User: A phenylalanine sits on a helix of my target, a HigA family addiction module antidote from Pseudomonadota. How does this nanobody meet the surface around it?

Target: MSNSLIIKTITEDTTMMHSYPHPGEILKETVFTPLHLSVTDAAERLSMSRVALSRVLNGKAGISPDLALRLEKAGVSTARFWINLQANYDLWLARQHEQPSVRPLQATAA

Starting nanobody: QLQLVESGGGLVQAGGSMRLSCAASGTIGDYAMGWHRQAPGKQRELVAQILGRVPTYDDSVKGRFTISRDNTKNTVYLQMNSLKVEDTAVYYCAALNLHTAGDPNKFDYWGQGTQVTVSS

Predicted structure:
């Protein structure tokens, strides 16, 4: 079994796309827009400030684990979905710049 | 259980255009939709996806392919322009329920596929 192939298959998901949308845009387009939610009312229901929610929806802040849990509790997807979506974006963004030289932490078997 | 049926595949000459359709058995507004392809002897790869109204594309097809959706018809499309021989593959429509999924990278529902063959 090739570990290189397995790792490559896992890493060739959505994080390898040419561009990746900010998770706040996805939250806006898939939840807020279809439900016609006001930011003020939704912030109250999610127990957060309107400013904090607005920053997320405008791509100025990420979806925190706390917000992900509240979205799940509010009946919109799972917390793990939102956390993974944020991780996809963060990883995609990090891939847009060169990393420094890194040496292996594990020796490669023969 | 959402069922997906692709259509529109066939033979086309390089440089040509083709439009794939994916008919869903139910409402798709709550789903992320994607197109994957698998060439013979290759791994299946994500070509394009649309989350809500936000499309993203693999580098190999950007500028040539356009994903779109019509939620009133429960249909997803892939417009493929400037086709190349290397675009030859079975193309699969896939769906992910945005409200129940735990992994945005793992589509839960798949069609049977439609063959696209690009000849030189």
């Amino acid at each position: 079994m090739s570990n290189s192939l397995i790792i490559k298959t896992i890493t060739e998901d959505t994080t390898m796309m040419h561009s990746y949308p900010h998770p706040g845009e996805i939250l806006k387009e898939t939840v807020f827009t279809p439900l016609h939610l006001s930011v003020t009312d939704a912030a109250e229901r999610l127990s957060m400030s309107r400013v904090a929610l607005s920053r997320v929806l405008n791509g100025k802040a990420g979806i925190s684990p706390d917000l992900a849990l509240r979205l799940e509790k509010a009946g919109v997807s799972t917390a793990r979905f939102w956390i993974n979506l944020q991780a996809n974006y963060d990883l995609w963004l990090a891939r847009q710049h060169e990393q420094p030289s890194v040496r292996p932490l594990q020796a490669t078997a023969a | 259980q959402l069922q997906l049926v692709e259509s529109g595949g066939g033979l086309v000459q390089a440089g040509g255009s083709m439009r794939l359709s994916c008919a869903a058995s139910g409402t798709i507004g709550d789903y992320a939709m994607g197109w994957h392809r698998q060439a013979p002897g290759k791994q299946r790869e994500l070509v394009a996806q649309i989350l809500g109204r936000v499309p993203t594309y693999d580098d190999s097809v950007k500028g040539r392919f356009t994903i779109s959706r019509d939620n009133t018809k429960n249909t997803v499309y892939l417009q493929m322009n400037s086709l190349k021989v290397e675009d030859t593959a079975v193309y699969y429509c896939a769906a992910l329920n945005l409200h129940t999924a735990g992994d945005p990278n793992k589509f839960d529902y798949w069609g049977q596929g439609t063959q696209v063959t690009v000849s030189s």

Reply: That residue is target Phe81, and the binder's CDR3 loop rests on it through Leu98, Ala101 and Pro104. CDR2 meets target Pro21, Glu25, Ile26 and Glu29. Numbering runs sequentially along each chain, without an antibody scheme. Every structure and binding effect here is computed rather than measured.

User: Binder Leu51 lies against target Ile26. How would L51E change the interaction?

Reply: It is predicted to weaken it, so the start remains the baseline. No reliable pose emerges, but a charge probably suits this nonpolar patch poorly.

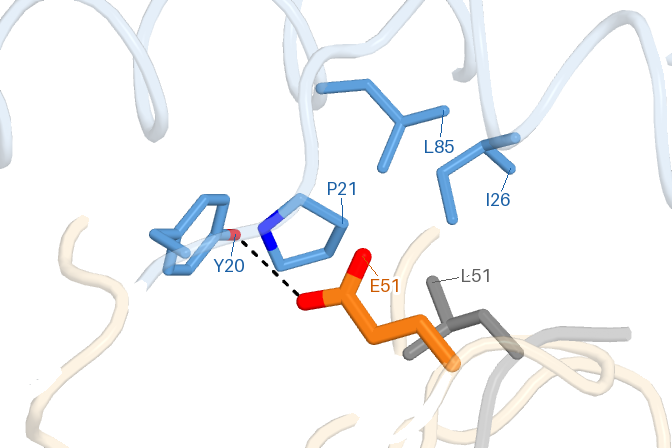
L51E near target Tyr20, Pro21, Ile26 and Leu85, with the old side chain gray, the new one orange and target residues blue. In every panel, a dashed line is a polar contact in that particular model; only those that persist from model to model count as bonds in the text.

User: Is L51F, at the same Ile26 contact, predicted to bind more strongly?

Reply: Yes, far more strongly in the model, and it becomes the baseline. Phe51 still meets Ile26, the pose shifts, and binder Thr56 gains a hydrogen bond to the backbone of target Ser19. The larger nonpolar group probably fills the patch better.

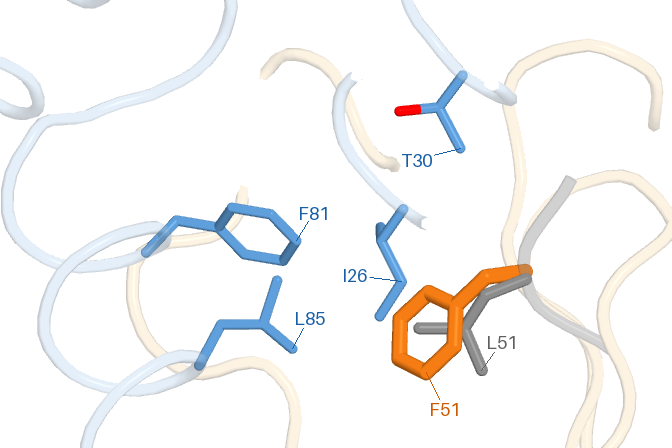
L51F among target Ile26, Thr30, Phe81 and Leu85.

User: Binder Asn105 hydrogen-bonds to target Asn88. Is N105I an improvement or a regression?

Reply: Neither; it is predicted to perform on par, and Asn105 stays. Isoleucine only grazes Asn88, suggesting that the bond contributes little.

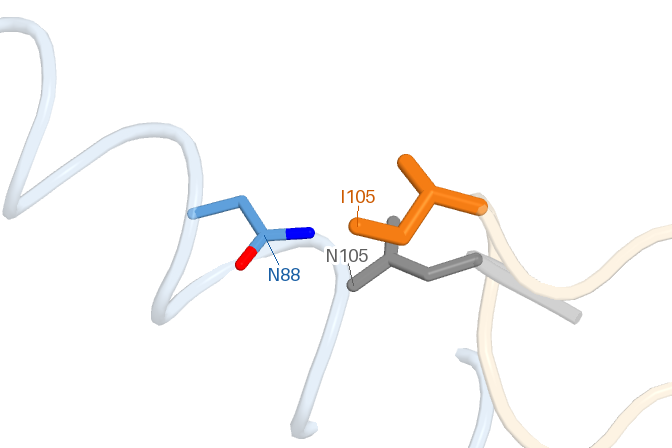
N105I beside target Asn88, with the old binder laid onto the new pose.

User: Binder Arg53 makes a salt bridge and a backbone hydrogen bond with target Glu29. Does R53Y improve binding?

Reply: No, predicted binding is far worse. Tyrosine finds no stable contact. Binder Val54 gains target Ile26, but binder Thr56 and Lys62 lose target Ser19 and His18, respectively. Losing the charge pair may unsettle the loop.

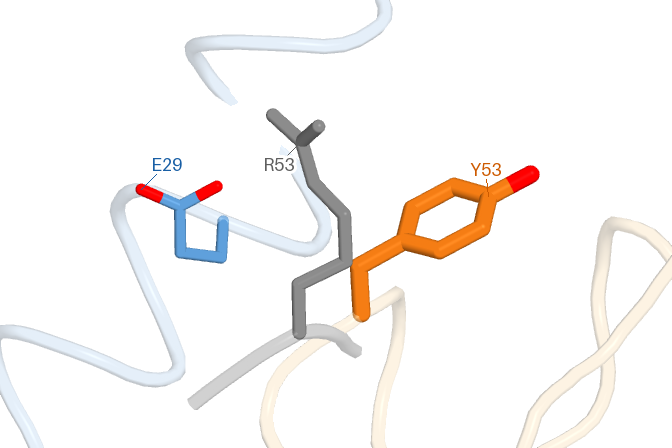
R53Y beside target Glu29.

User: Binder Val54 touches target Pro21, Glu25 and Glu29. Rate V54I: helps, hurts, or neutral?

Reply: It helps in the prediction, making L51F+V54I the baseline. Isoleucine keeps those partners, while binder Thr56 slips off Pro21. The extra carbon may give a closer fit, though the contacts alone don't explain the gain.

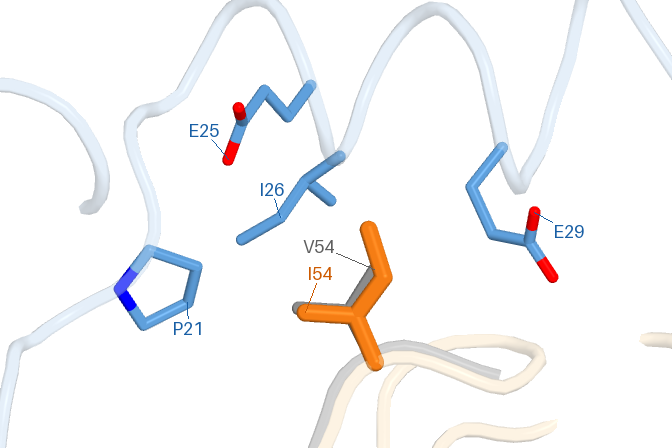
V54I among target Pro21, Glu25, Ile26 and Glu29, with the old binder laid onto the new pose.

User: Binder Arg53 now holds target Glu29 through just a backbone hydrogen bond. What's R53F likely to do?

Reply: Greatly diminish predicted binding. The bond survives in a shifted pose, so the cost may come from replacing a flexible, positive side chain near the glutamate.

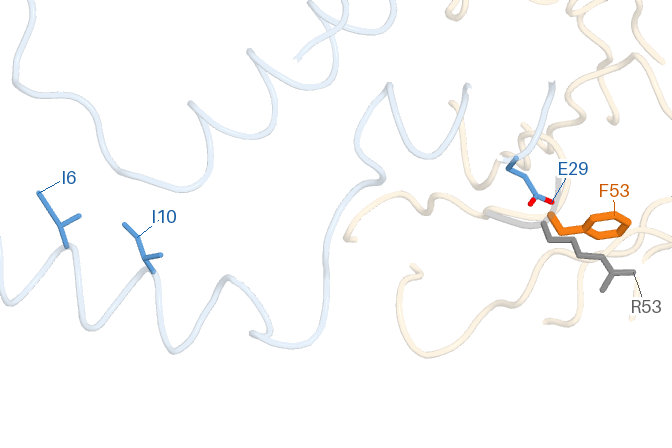
R53F with target Ile6, Ile10 and Glu29.

User: Binder Leu98 rests on target Thr30 and Phe81, and its backbone bonds to Ser77. How would L98F change the interaction?

Reply: It is expected to weaken it. Those contacts persist, and the shifted binder even adds others at target Met17 and His18. The ring may fit less comfortably than leucine.

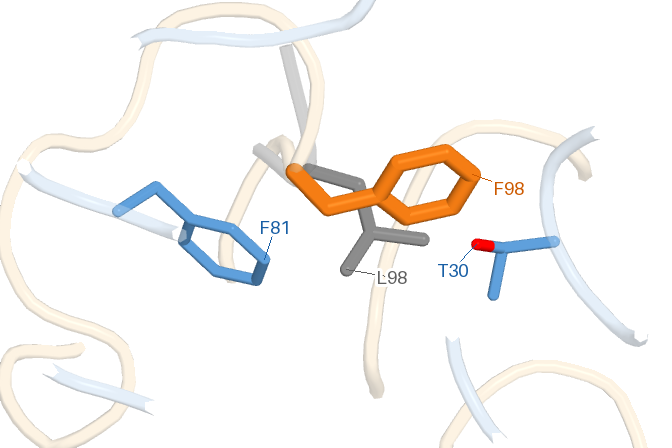
L98F against target Thr30 and Phe81, with the old binder laid onto the new pose.

User: Binder Ala101 touches target Phe81, and its backbone bonds to Thr78. Is A101G predicted to bind more strongly?

Reply: No, it is modelled as weaker. The Thr78 bond remains, but Phe81 loses both the methyl contact and its backbone bond with binder Gly102. Glycine probably also loosens the loop.

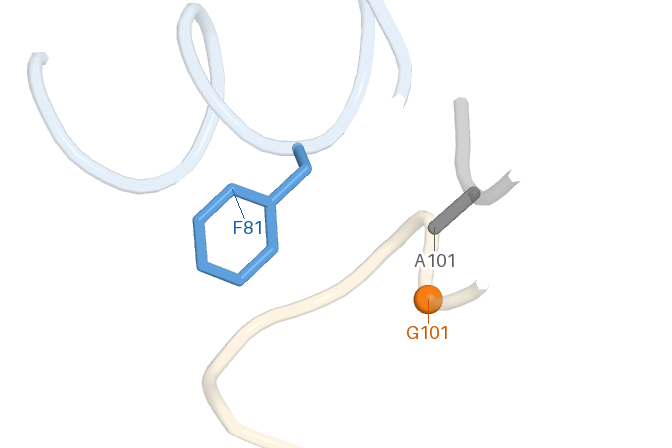
A101G beside target Phe81.

User: Binder Pro104 nestles against target Phe81, Asn84 and Leu85. Is P104V an improvement or a regression?

Reply: A predicted regression. Valine keeps those partners, but binder Gly102 trades its bond to target Asn84 for one to Thr78, and binder Asp103 picks up Asn84. Proline's rigid ring likely holds a better loop shape.

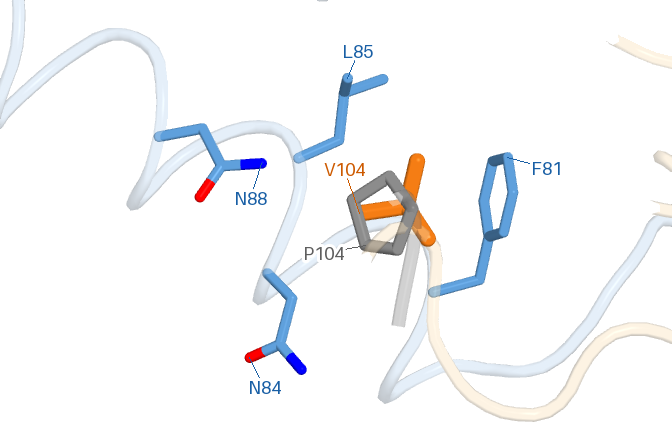
P104V among target Phe81, Asn84, Leu85 and Asn88.

User: Back at binder Leu98, on target Thr30 and Phe81, does L98H improve binding?

Reply: No, computed binding is worse. Histidine keeps the same contacts, including the backbone bond to target Ser77. As with phenylalanine, a flat ring seems a poor substitute for branched leucine.

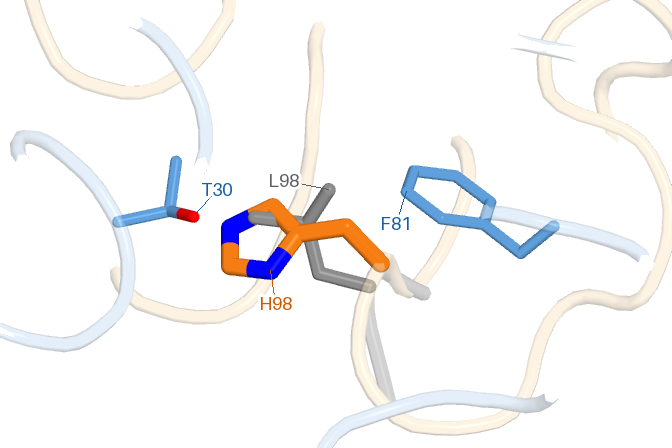
L98H against target Thr30 and Phe81.

User: Binder Asn105 only brushes target Asn88 in this baseline. Rate N105P: helps, hurts, or neutral?

Reply: It hurts badly in the prediction, leaving no dependable pose. Since isoleucine is tolerated, proline's constrained backbone, directly after binder Pro104, is the likely problem.

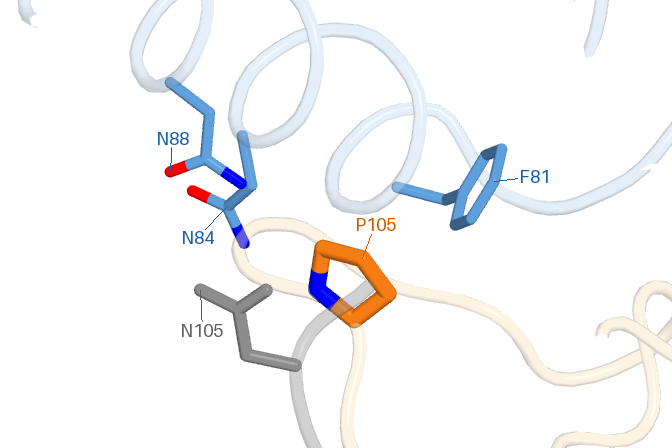
N105P laid onto the earlier design's pose, near target Phe81, Asn84 and Asn88.

User: What's R53K likely to do, where the binder's backbone bonds to target Glu29?

Reply: Likely nothing to predicted binding, so Arg53 stays. Lysine keeps the bond and lies against Glu29, consistent with a preference for a long, positive side chain.

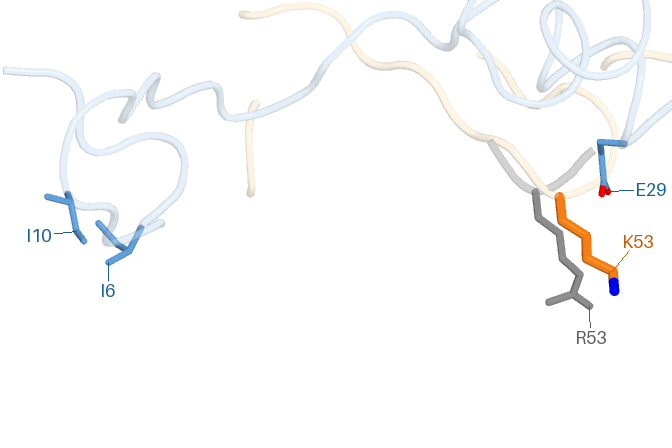
R53K with target Ile6, Ile10 and Glu29.

User: Binder Gly102 makes backbone bonds to target Phe81 and Asn84. How would G102L change the interaction?

Reply: It isn't expected to change its strength, and Gly102 stays. Leucine keeps the Asn84 bond, loses the Phe81 bond and touches target Thr78 and Arg80. Contacts also appear at target Met17, His18 and Pro21, so gains and losses may cancel.

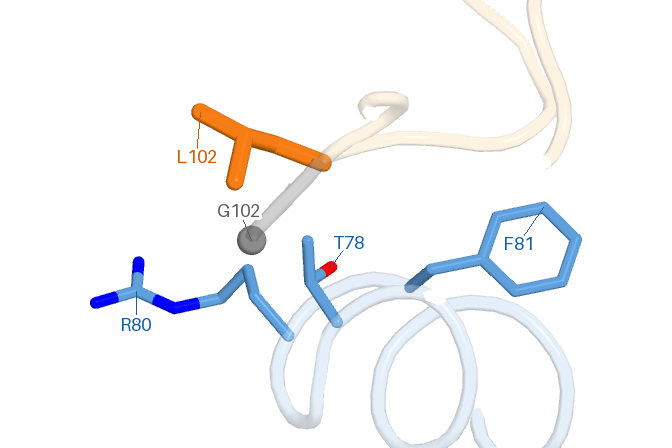
G102L near target Thr78, Arg80 and Phe81.

User: Binder Gly52 lightly skims target Glu29 and Thr30. Is G52L predicted to bind more strongly?

Reply: No, far more weakly, and the model settles on no clear pose. There may be no room for leucine, or the turn may need glycine's backbone freedom.

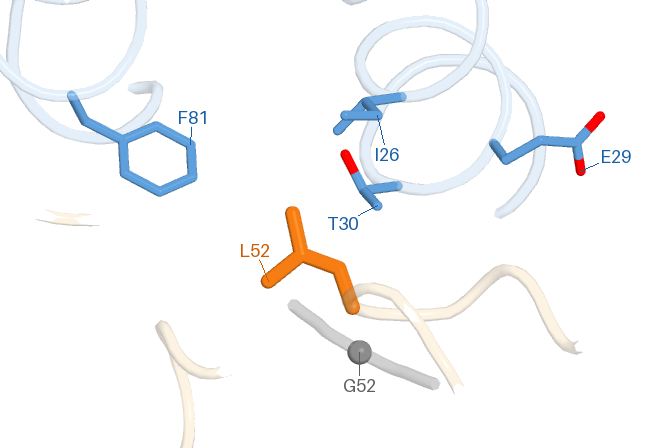
G52L near target Ile26, Glu29, Thr30 and Phe81.

User: With Ile54 in the binder and Arg53 backbone-bonded to target Glu29, is R53Y an improvement or a regression?

Reply: A predicted regression. Here tyrosine keeps the bond and leans on Glu29, but that apparently cannot replace the positive charge.

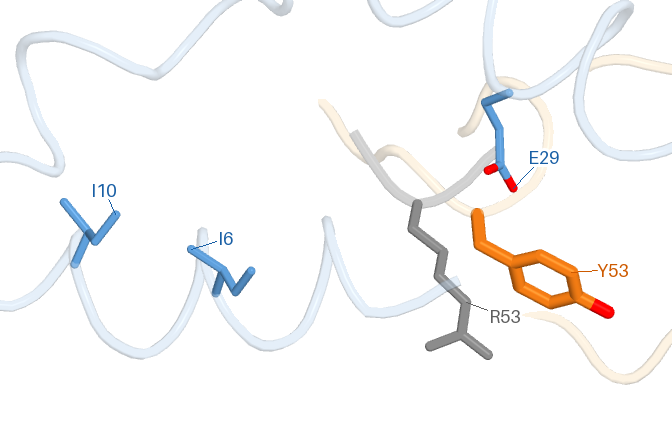
R53Y with target Ile6, Ile10 and Glu29.

User: Binder Thr56 hardly reaches target Ser19, Tyr20 and Pro21. Does T56N improve binding?

Reply: Yes, predicted binding goes up, and this design becomes the baseline. Asn56 settles against Tyr20 and Pro21, while binder Ile54 gains target Ile26. Closer packing along CDR2 is the likely reason.

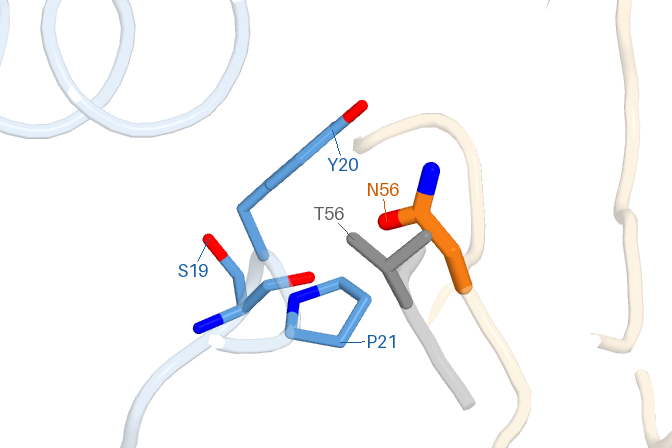
T56N beside target Ser19, Tyr20 and Pro21.

User: Which design is best overall?

Reply: L51F+V54I+T56N, which is predicted to bind far better than the start and has a confidently modelled interface.

Its sequence: QLQLVESGGGLVQAGGSMRLSCAASGTIGDYAMGWHRQAPGKQRELVAQIFGRIPNYDDSVKGRFTISRDNTKNTVYLQMNSLKVEDTAVYYCAALNLHTAGDPNKFDYWGQGTQVTVSS

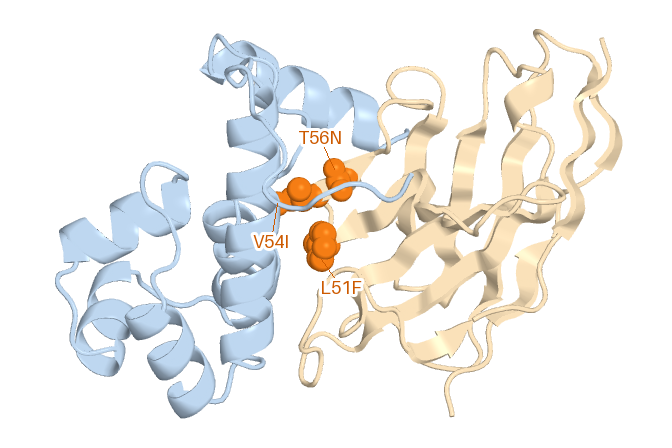
The final complex, with the target pale blue, the binder pale orange and the L51F+V54I+T56N side chains as orange spheres.

User: What does this target want from a binder?

Reply: In the binder's CDR2, the predictions favor generous nonpolar side chains: Phe51 on target Ile26, and Ile54 across target Pro21, Glu25, Ile26 and Glu29. They also favor Asn56 against target Tyr20 and Pro21, arginine or lysine at 53 beside target Glu29, and glycine retained at 52.

In CDR3, they favor keeping the wrap around target Phe81: branched Leu98, the methyl of Ala101 and rigid Pro104, supported by backbone bonds to target Ser77, Thr78, Phe81 and Asn84. Binder positions 102 and 105 tolerate leucine and isoleucine, respectively, without gain.

They disfavor glutamate at binder position 51, bulk at 52, aromatic rings at 53 or 98, glycine at 101, valine at 104 and proline at 105. Extra contacts alone do not ensure better predicted binding; charge, fit and loop shape all appear to matter.